# An antibody against a Bradyrhizobium Spy/CpxP chaperone

A helix-borne lysine stands out at this site, salt-bridged to an antibody aspartate and resting against an antibody tyrosine. It belongs to the target, a Spy/CpxP family protein refolding chaperone from Bradyrhizobium.

Target sequence: MLHPAGKQKEALDRLGEATAKGVEGLQAACPNDVPLTPVGRLEAMQHRLEAMLQAAKLVEPALDEFYATLSSEQKARFNTLQQRAGS

Starting antibody Fv: VH: QVQLQQSGGGSVKPGGSLKLSCSASGFPVQFYPFSWVRQTPEKRLEWVASMYLFGIIFYPDTVKGRFTISRDTVKNIVYLQMSSLRSEDTAMYYCVRNQGSKRYWGQGTTVTVSS VL: DVLLTQTPLSLPVSLGEQASISCRSSQSVDDDDGYSYLEWYLQKPGQSPKLLIYKVSNRASGVPDRFSGSGSGTDFTLKISRVEAEDLGIYYCFQDYEYTLTFGGGTKLEIK

The two are predicted to dock like this:
Amino acid sequence: MLHPAGKQKEALDRLGEATAKGVEGLQAACPNDVPLTPVGRLEAMQHRLEAMLQAAKLVEPALDEFYATLSSEQKARFNTLQQRAGS
Amino acid sequence: QVQLQQSGGGSVKPGGSLKLSCSASGFPVQFYPFSWVRQTPEKRLEWVASMYLFGIIFYPDTVKGRFTISRDTVKNIVYLQMSSLRSEDTAMYYCVRNQGSKRYWGQGTTVTVSS
Amino acid sequence: DVLLTQTPLSLPVSLGEQASISCRSSQSVDDDDGYSYLEWYLQKPGQSPKLLIYKVSNRASGVPDRFSGSGSGTDFTLKISRVEAEDLGIYYCFQDYEYTLTFGGGTKLEIK
Repeated sequence: MLHPAGKQKEALDRLGEATAKGVEGLQAACPNDVPLTPVGRLEAMQHRLEAMLQAAKLVEPALDEFYATLSSEQKARFNTLQQRAGS
Repeated sequence: QVQLQQSGGGSVKPGGSLKLSCSASGFPVQFYPFSWVRQTPEKRLEWVASMYLFGIIFYPDTVKGRFTISRDTVKNIVYLQMSSLRSEDTAMYYCVRNQGSKRYWGQGTTVTVSS
Repeated sequence: DVLLTQTPLSLPVSLGEQASISCRSSQSVDDDDGYSYLEWYLQKPGQSPKLLIYKVSNRASGVPDRFSGSGSGTDFTLKISRVEAEDLGIYYCFQDYEYTLTFGGGTKLEIK
């Protein structure tokens, strides 16, 4: 259970905001139409990969900040959640 | 565009159960904090559940053990399962997508608990 | 839990007059950096609540500058310098410090 002082809650809120902004970028990189040519499809893939990179750049520092607010016990529980989500 | 469409309300006798749905479109629900907030007939606003990133969940003592917030990320729906309902649970229930101070409210769903 | 007490419960005003609404919390909602996690909402008839003010004094996007918030610690105030017809409805203060979310009891702003 996370019952943090204001700093942990604010870090979680910033992580949520970073994630939301990253999701917006990913959605914007997913166009409505499938390109007809192999070169167009490759260019669409490149655009999507760049959006993924920008999302990671937004989220990683916010996640690091949030993780730093966790106690050792909270970190242990959080690491277990990440392993299950990764499977 | 961001939309929250609520359903699942209705009338039920005390001790009964209802499951409220909040169907989201325009964004995936797993990346946003959600809250359920109810407005009583006396126009009081009361928080009843929150779900944050990573499935972190909070309830007030008034509903803890009776209400459960959950989600289905495939259907893109946030739920509020209510059980052991009491007359004081009669209210308009709103789902709310939170993002710091940025909040999107659903249209509300009425729940009436009466004999 | 933090309790929020609003006064008055009903506030009749004439258009163009100033209105002032008080919110008192049972404990401080300040963080270590001195920021208070207090917000103000307006609910117009038939609508969901809409954010007016966050962190005590910051106006949300699109909120006219006739709305101002102030206060610290446990005592907070919302002022409307010149009430317009679109400002009528129920005002709520709100806090979300430490994941316990609480609304004030509401203040109905209405025409005399």

All structures and shifts in binding here are computed, not measured. Numbering is sequential along each chain rather than by an antibody scheme. Each mutant is made from, and compared with, the current lead.

## The heavy-chain loops and light-chain CDR-L3

Q: Heavy-chain G26 makes a backbone hydrogen bond to target Q27, while heavy-chain P28 and I56 touch target V23 and L2, respectively. How does heavy-chain G26T/P28E/I56L change binding?

A: Predicted binding stays about as it is, and the starting design remains the lead. The mutant cannot be placed reliably on the target, so its contacts are unknown.

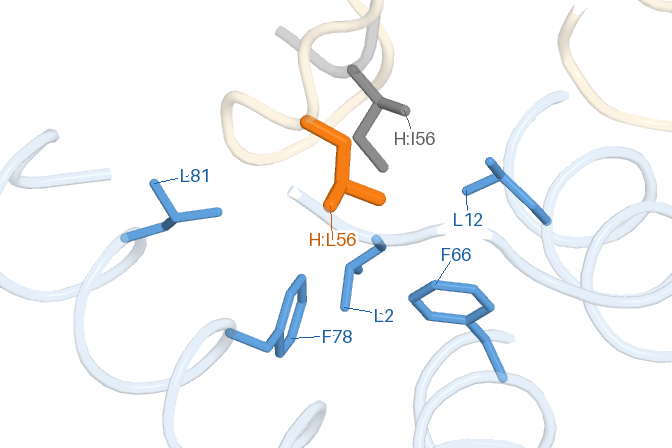
Heavy-chain I56L, old side chain gray and new one orange, with target L2, L12, F66, F78 and L81 in blue. Here and below, any dashes link polar atoms that lie close in one sampled model; the text counts only contacts that most of the models share.

Q: Heavy-chain Y52 rests on target L12, heavy-chain G55 has no stable partner, and light-chain E98 grazes target K9. Is heavy-chain Y52H/G55N with light-chain E98D predicted to be the better binder?

A: Yes, it is predicted better and becomes the current lead. Heavy-chain H52 keeps target L12, heavy-chain N55 reaches target A85, and light-chain D98 meets target H3 and A5. Light-chain Y99 also gains a hydrogen bond to target D13. These additions may explain the gain, but no single change can be credited.

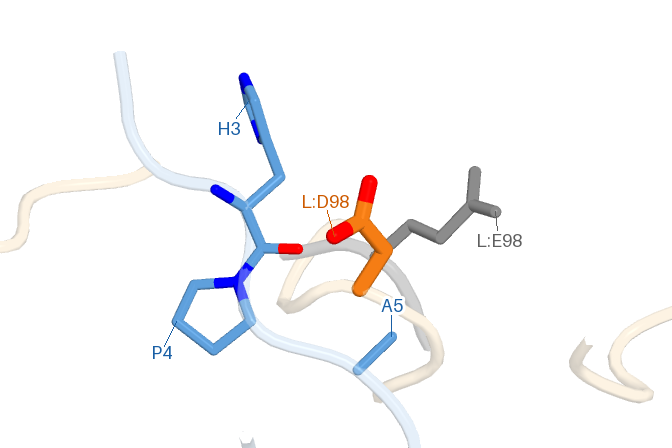
Light-chain E98D with target H3, P4 and A5, the old binder overlaid on the new pose.

## Around CDR-L1 and CDR-L3

Q: Light-chain Y35 only brushes target E10. Should light-chain Y35N be considered a gain-of-binding mutant?

A: No, it is predicted neutral and is set aside. The asparagine finds no lasting contact, and heavy-chain N55 leaves target A85. The tyrosine probably contributes little.

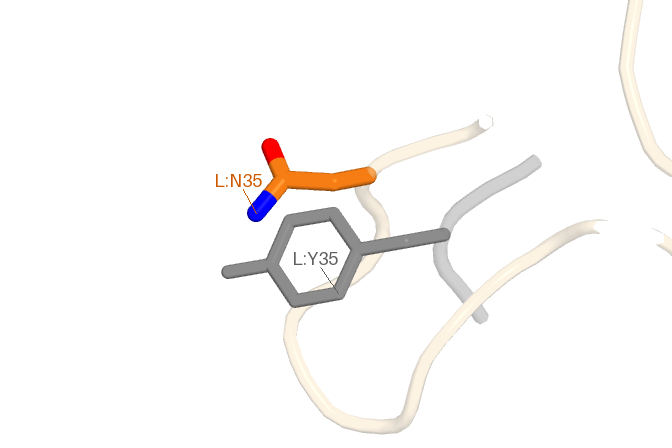
Light-chain Y35N, the old binder overlaid on the new pose, with no target residue close enough to draw.

Q: Heavy-chain H52 and N55 touch target L12 and A85, respectively, and light-chain D98 lies against target H3 and A5. What does heavy-chain H52Y/N55G with light-chain D98I mean for target engagement?

A: Engagement is predicted to weaken, so the lead stands. Two earlier changes are undone and an acid becomes hydrophobic, but the pose is too uncertain to show what matters.

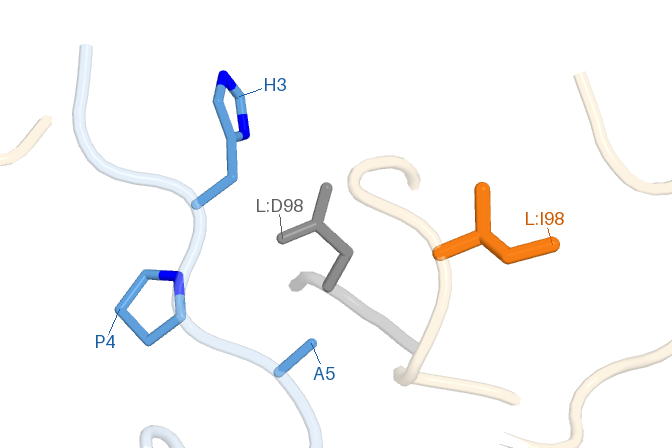
Light-chain D98I with target H3, P4 and A5, the mutant overlaid on the earlier pose.

Q: Light-chain D33 skims target K7. How does light-chain D33Y change binding?

A: It leaves predicted binding about the same and is not kept. The ring lies against target E10 while light-chain Y37 loses target K9, possibly an even trade.

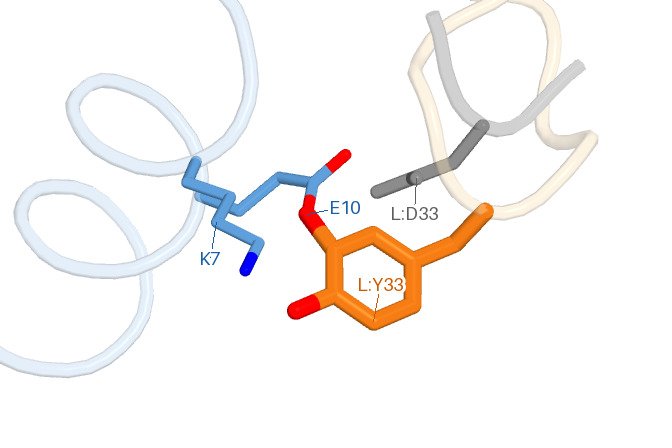
Light-chain D33Y with target K7 and E10, the old binder overlaid on the new pose.

## CDR-H3 and CDR-H1 along the helix

Q: Heavy-chain N98 has no consistent target contact. Is heavy-chain N98F predicted to bind better?

A: No, it is predicted comparable, and the lead is unchanged. The phenylalanine also finds no steady partner. Heavy-chain F54 and Q99 gain hydrogen bonds to target Q82 and E24, respectively, without evident benefit.

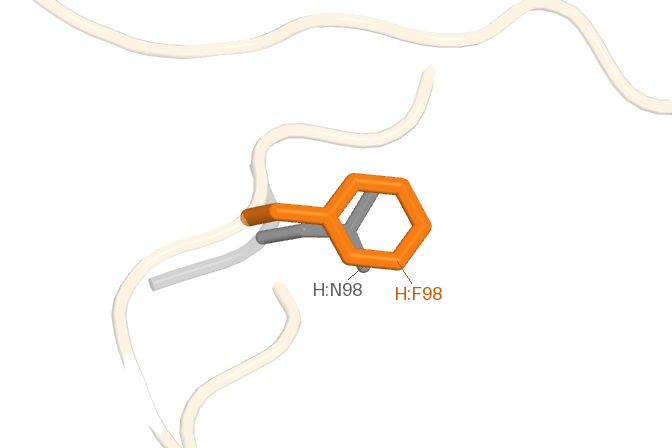
Heavy-chain N98F, with no target residue close enough to draw.

Q: Heavy-chain P33 makes no stable contact, and heavy-chain Q99 rests on target A20. Does heavy-chain P33L/Q99V count as a gain of binding?

A: Yes, the predicted gain is large, and this becomes the current lead. The valine covers target E17 and A20, while the leucine still lacks a partner. A compact nonpolar group may suit the surface beside a small alanine, and replacing proline may let CDR-H1 settle differently. The two effects cannot be separated.

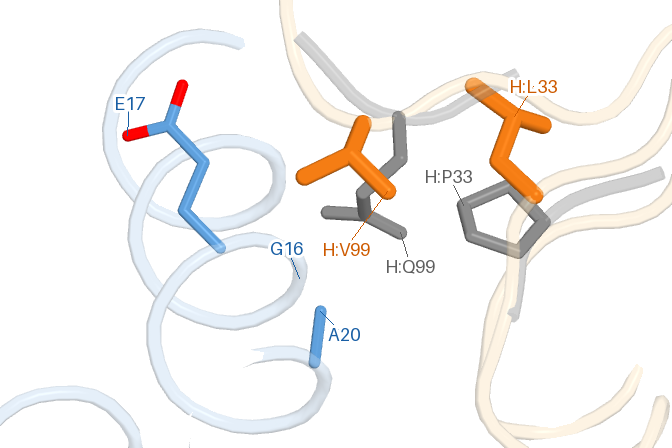
Heavy-chain P33L/Q99V with target G16, E17 and A20.

Q: Heavy-chain P28 sits against target V23, and heavy-chain G100 grazes target E17. What follows for engagement from heavy-chain P28V/G100S?

A: Weaker engagement is expected, and neither change is kept. The valine loses target V23 and the serine only brushes target D13. Heavy-chain G26 loses its bond to target Q27, and heavy-chain V99 leaves target A20. Either change might shift the loops along the helix.

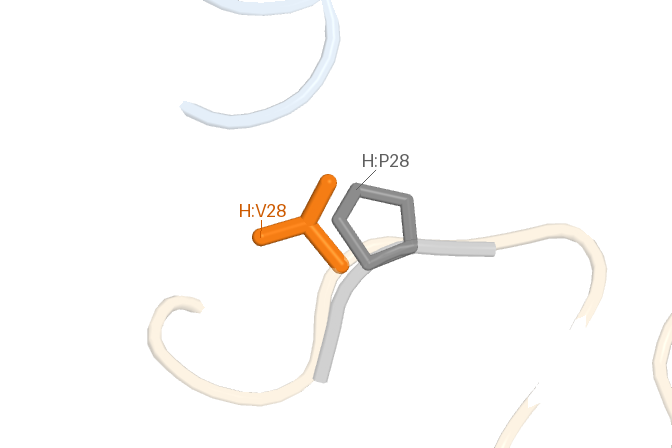
Heavy-chain P28V, the old binder overlaid on the new pose, with no target residue close enough to draw.

## The hydrophobic patch and the target's N-terminal loop

Q: Heavy-chain I56 touches target L2, and heavy-chain F58 covers target H3 and P4. How does heavy-chain I56F/F58H change binding?

A: It erodes predicted binding, so the lead holds. The new phenylalanine reaches target F66, F78 and L81, but the histidine has no stable contact, and CDR-L3 loses interactions with target A5, K9 and L12. The added packing apparently fails to offset these losses.

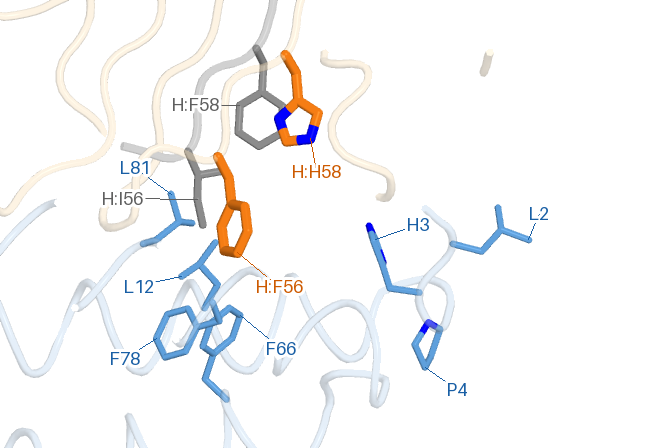
Heavy-chain I56F/F58H with target L2, H3, P4, F66, F78 and L81.

Q: Heavy-chain I56 touches target L2. Light-chain Y99 lies among target P4, K9, L12 and D13, hydrogen-bonding to the last. Is heavy-chain I56L with light-chain Y99S predicted to be the better binder?

A: No, it is predicted worse and is dropped. The leucine touches target L2, L12 and L81, but the serine offers only a hydrogen bond to the backbone of target P4. Losing the ring is the likelier cause, though this pair does not isolate it.

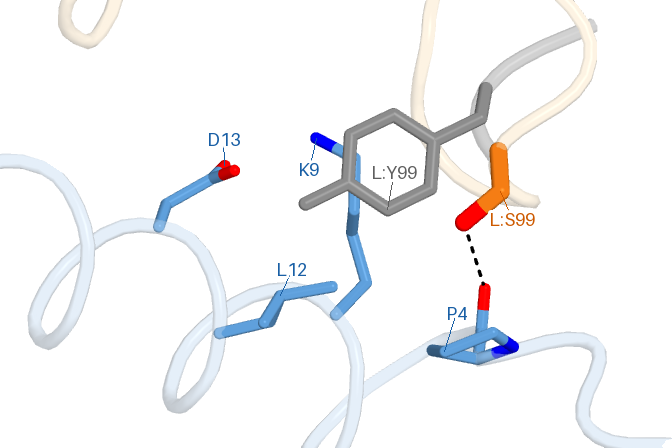
Light-chain Y99S with target P4, K9, L12 and D13.

## The middle of the helix

Q: Heavy-chain L53 leans on target L15. Should heavy-chain L53S be considered a gain-of-binding mutant?

A: No, predicted binding falls sharply, and the lead stays. Serine scarcely reaches target L12 and G16, and heavy-chain G26 and P28 lose target Q27 and V23. A small polar group probably cannot replace nonpolar packing against leucine.

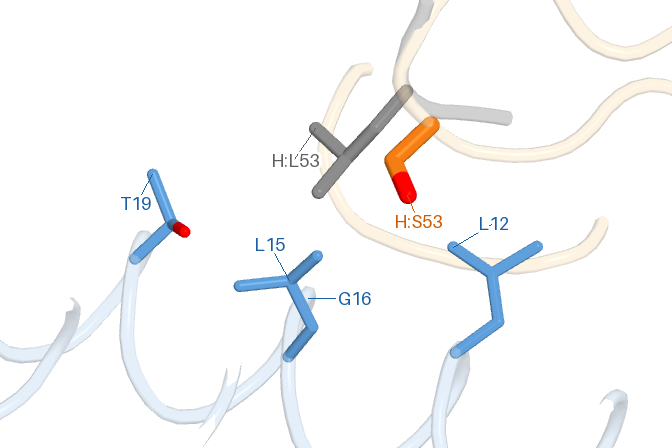
Heavy-chain L53S with target L12, L15, G16 and T19.

Q: Heavy-chain G100 lightly touches target E17. What is the consequence of heavy-chain G100N for engagement?

A: Modelled engagement weakens, so glycine stays. Asparagine contacts target D13 and adds a backbone hydrogen bond there, but heavy-chain G26, P28 and V99 lose target Q27, V23 and A20, respectively. The mutant with serine here shares these losses, suggesting that a side chain at this position displaces the binder.

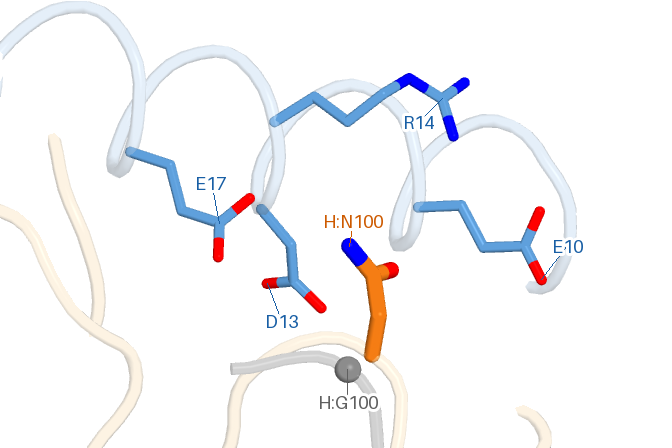
Heavy-chain G100N with target E10, D13, R14 and E17, the old binder overlaid on the new pose.

Q: Heavy-chain Y32 lies across target A20 and V23. How does heavy-chain Y32N change binding?

A: It greatly erodes predicted binding and is discarded. Asparagine merely skims target E17, and heavy-chain G26 and P28 again lose their partners. The broad ring probably covers a nonpolar surface that a short amide cannot.

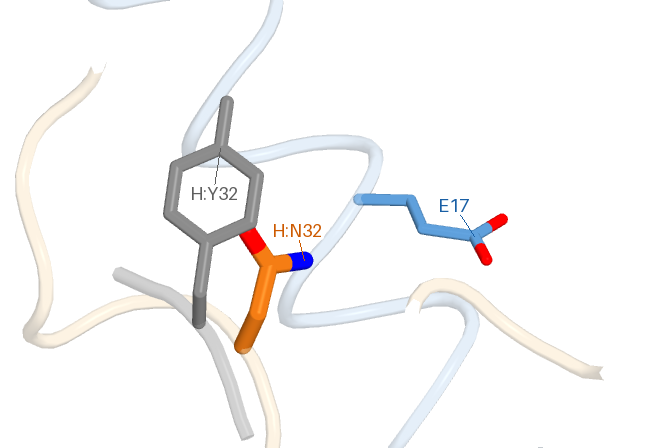
Heavy-chain Y32N with target E17, the old binder overlaid on the new pose.

## The charged end of the helix and neighboring CDR-H2

Q: Light-chain D32 and Y35 now lack stable contacts, and light-chain Y37 grazes target K9 and E10. Is light-chain D32S/Y35N/Y37L predicted to bind better?

A: Yes, it is predicted better and becomes the current lead. Serine forms side-chain and backbone hydrogen bonds with target E10, while asparagine has no partner and leucine just brushes target K9. Replacing an acid with a hydroxyl beside glutamate plausibly helps, although that change is not isolated.

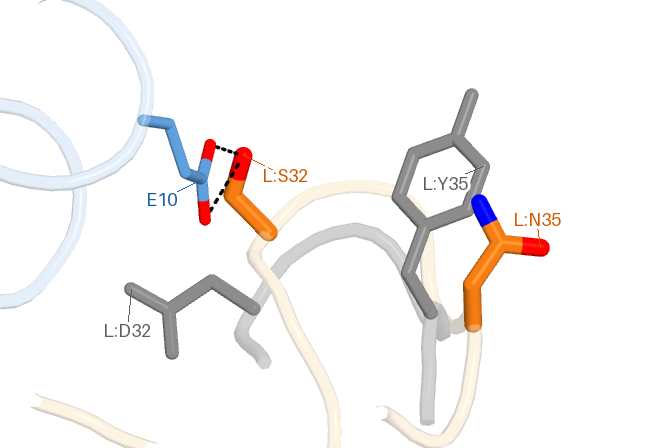
Light-chain D32S/Y35N with target E10, the old binder overlaid on the new pose.

Q: Light-chain Y99 still contacts target P4, K9 and L12, and both touches and hydrogen-bonds to target D13. Is light-chain Y99Q a gain-of-binding mutant?

A: No, it is computed to lose binding, and tyrosine stays. Glutamine only grazes target P4, A5 and K9. As with serine, a polar group seems a poor substitute for a ring that fills the space and positions a hydroxyl.

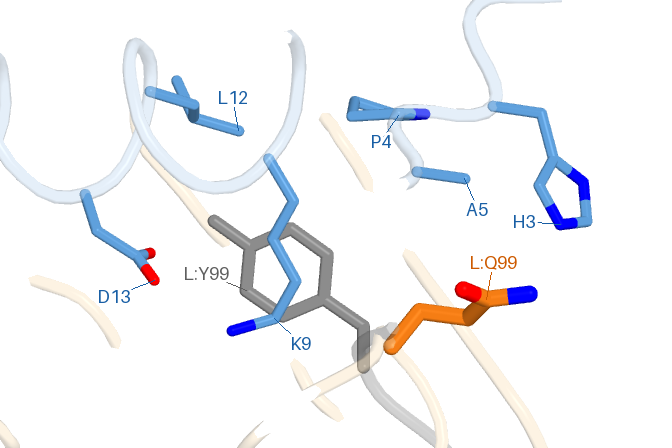
Light-chain Y99Q with target P4, A5, K9, L12 and D13.

Q: Heavy-chain H52 touches target L12 and hydrogen-bonds to target D13, heavy-chain V99 covers target E17 and A20, and light-chain S32 bonds to target E10. What does heavy-chain H52Y/V99Q with light-chain S32D do to engagement?

A: Predicted engagement is far weaker, so the lead stands. The tyrosine keeps target L12 but lacks the bond to D13, and the glutamine keeps only target A20. The aspartate retains the backbone bond but puts negative charge beside target E10. Each reversion may contribute.

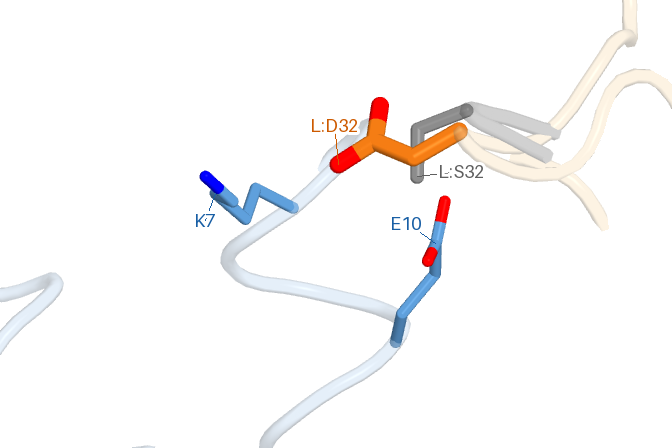
Light-chain S32D with target K7 and E10.

Q: Heavy-chain L53 rests against target L15. How does heavy-chain L53V change binding?

A: It boosts predicted binding and becomes the current lead. Valine touches target L15 and T19. Heavy-chain F31 and F54 gain backbone hydrogen bonds to target T19 and Q82, respectively, though heavy-chain H52 loses its bond to target D13. Unlike serine, valine shortens the side chain while staying nonpolar, which may let the loops sit closer.

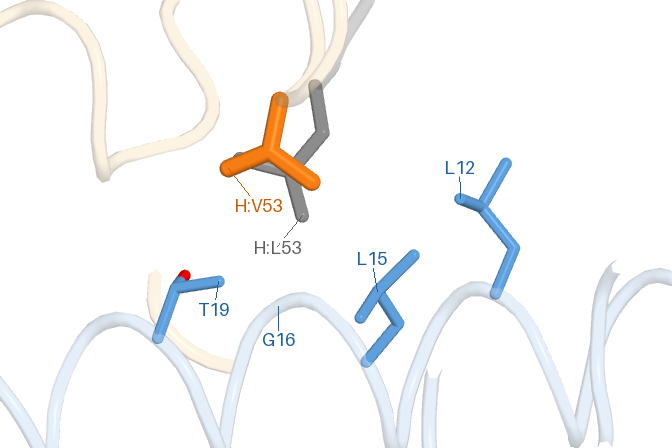
Heavy-chain L53V with target L12, L15, G16 and T19.

## The whole interface

The best design carries heavy-chain P33L/Y52H/L53V/G55N/Q99V and light-chain D32S/Y35N/Y37L/E98D. It is predicted to bind far better than the start, with a confidently modelled interface.

Final sequence: VH: QVQLQQSGGGSVKPGGSLKLSCSASGFPVQFYLFSWVRQTPEKRLEWVASMHVFNIIFYPDTVKGRFTISRDTVKNIVYLQMSSLRSEDTAMYYCVRNVGSKRYWGQGTTVTVSS VL: DVLLTQTPLSLPVSLGEQASISCRSSQSVDDSDGNSLLEWYLQKPGQSPKLLIYKVSNRASGVPDRFSGSGSGTDFTLKISRVEAEDLGIYYCFQDYDYTLTFGGGTKLEIK

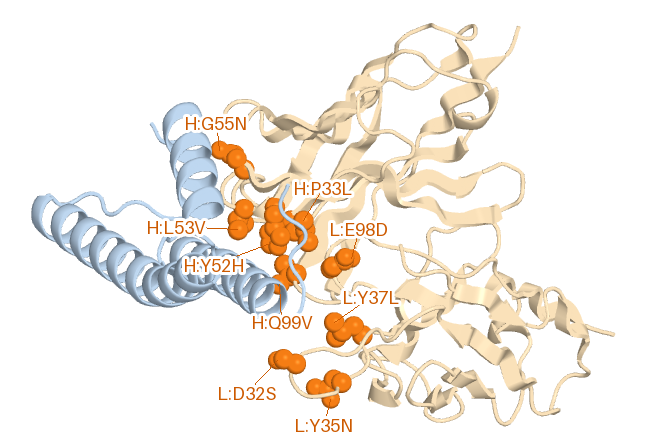
The final complex, target pale blue and binder pale orange, with side chains that differ from the start as orange spheres.

The predictions favor close nonpolar packing along the target helix: valine at heavy-chain 53 against target L15 and T19, and tyrosine at heavy-chain 32 over target A20 and V23. Light-chain 99 also favors tyrosine, its ring among target P4, K9 and L12 and its hydroxyl available to D13.

Grouped changes support heavy-chain H52, heavy-chain V99 and a neutral hydrogen-bonding serine at light-chain 32, along with keeping heavy-chain P28 and F58. Heavy-chain F54 and I56 cover the hydrophobic patch around target F78, and light-chain D96 pairs with target K9, though none of these is varied alone.

The predictions argue against small polar residues at heavy-chain 32 and 53, removing the ring at light-chain 99, replacing heavy-chain G100 with a larger polar residue, and probably an acid at light-chain 32. They favor new contacts that leave the binder seated along the whole site, from target P4 to Q27.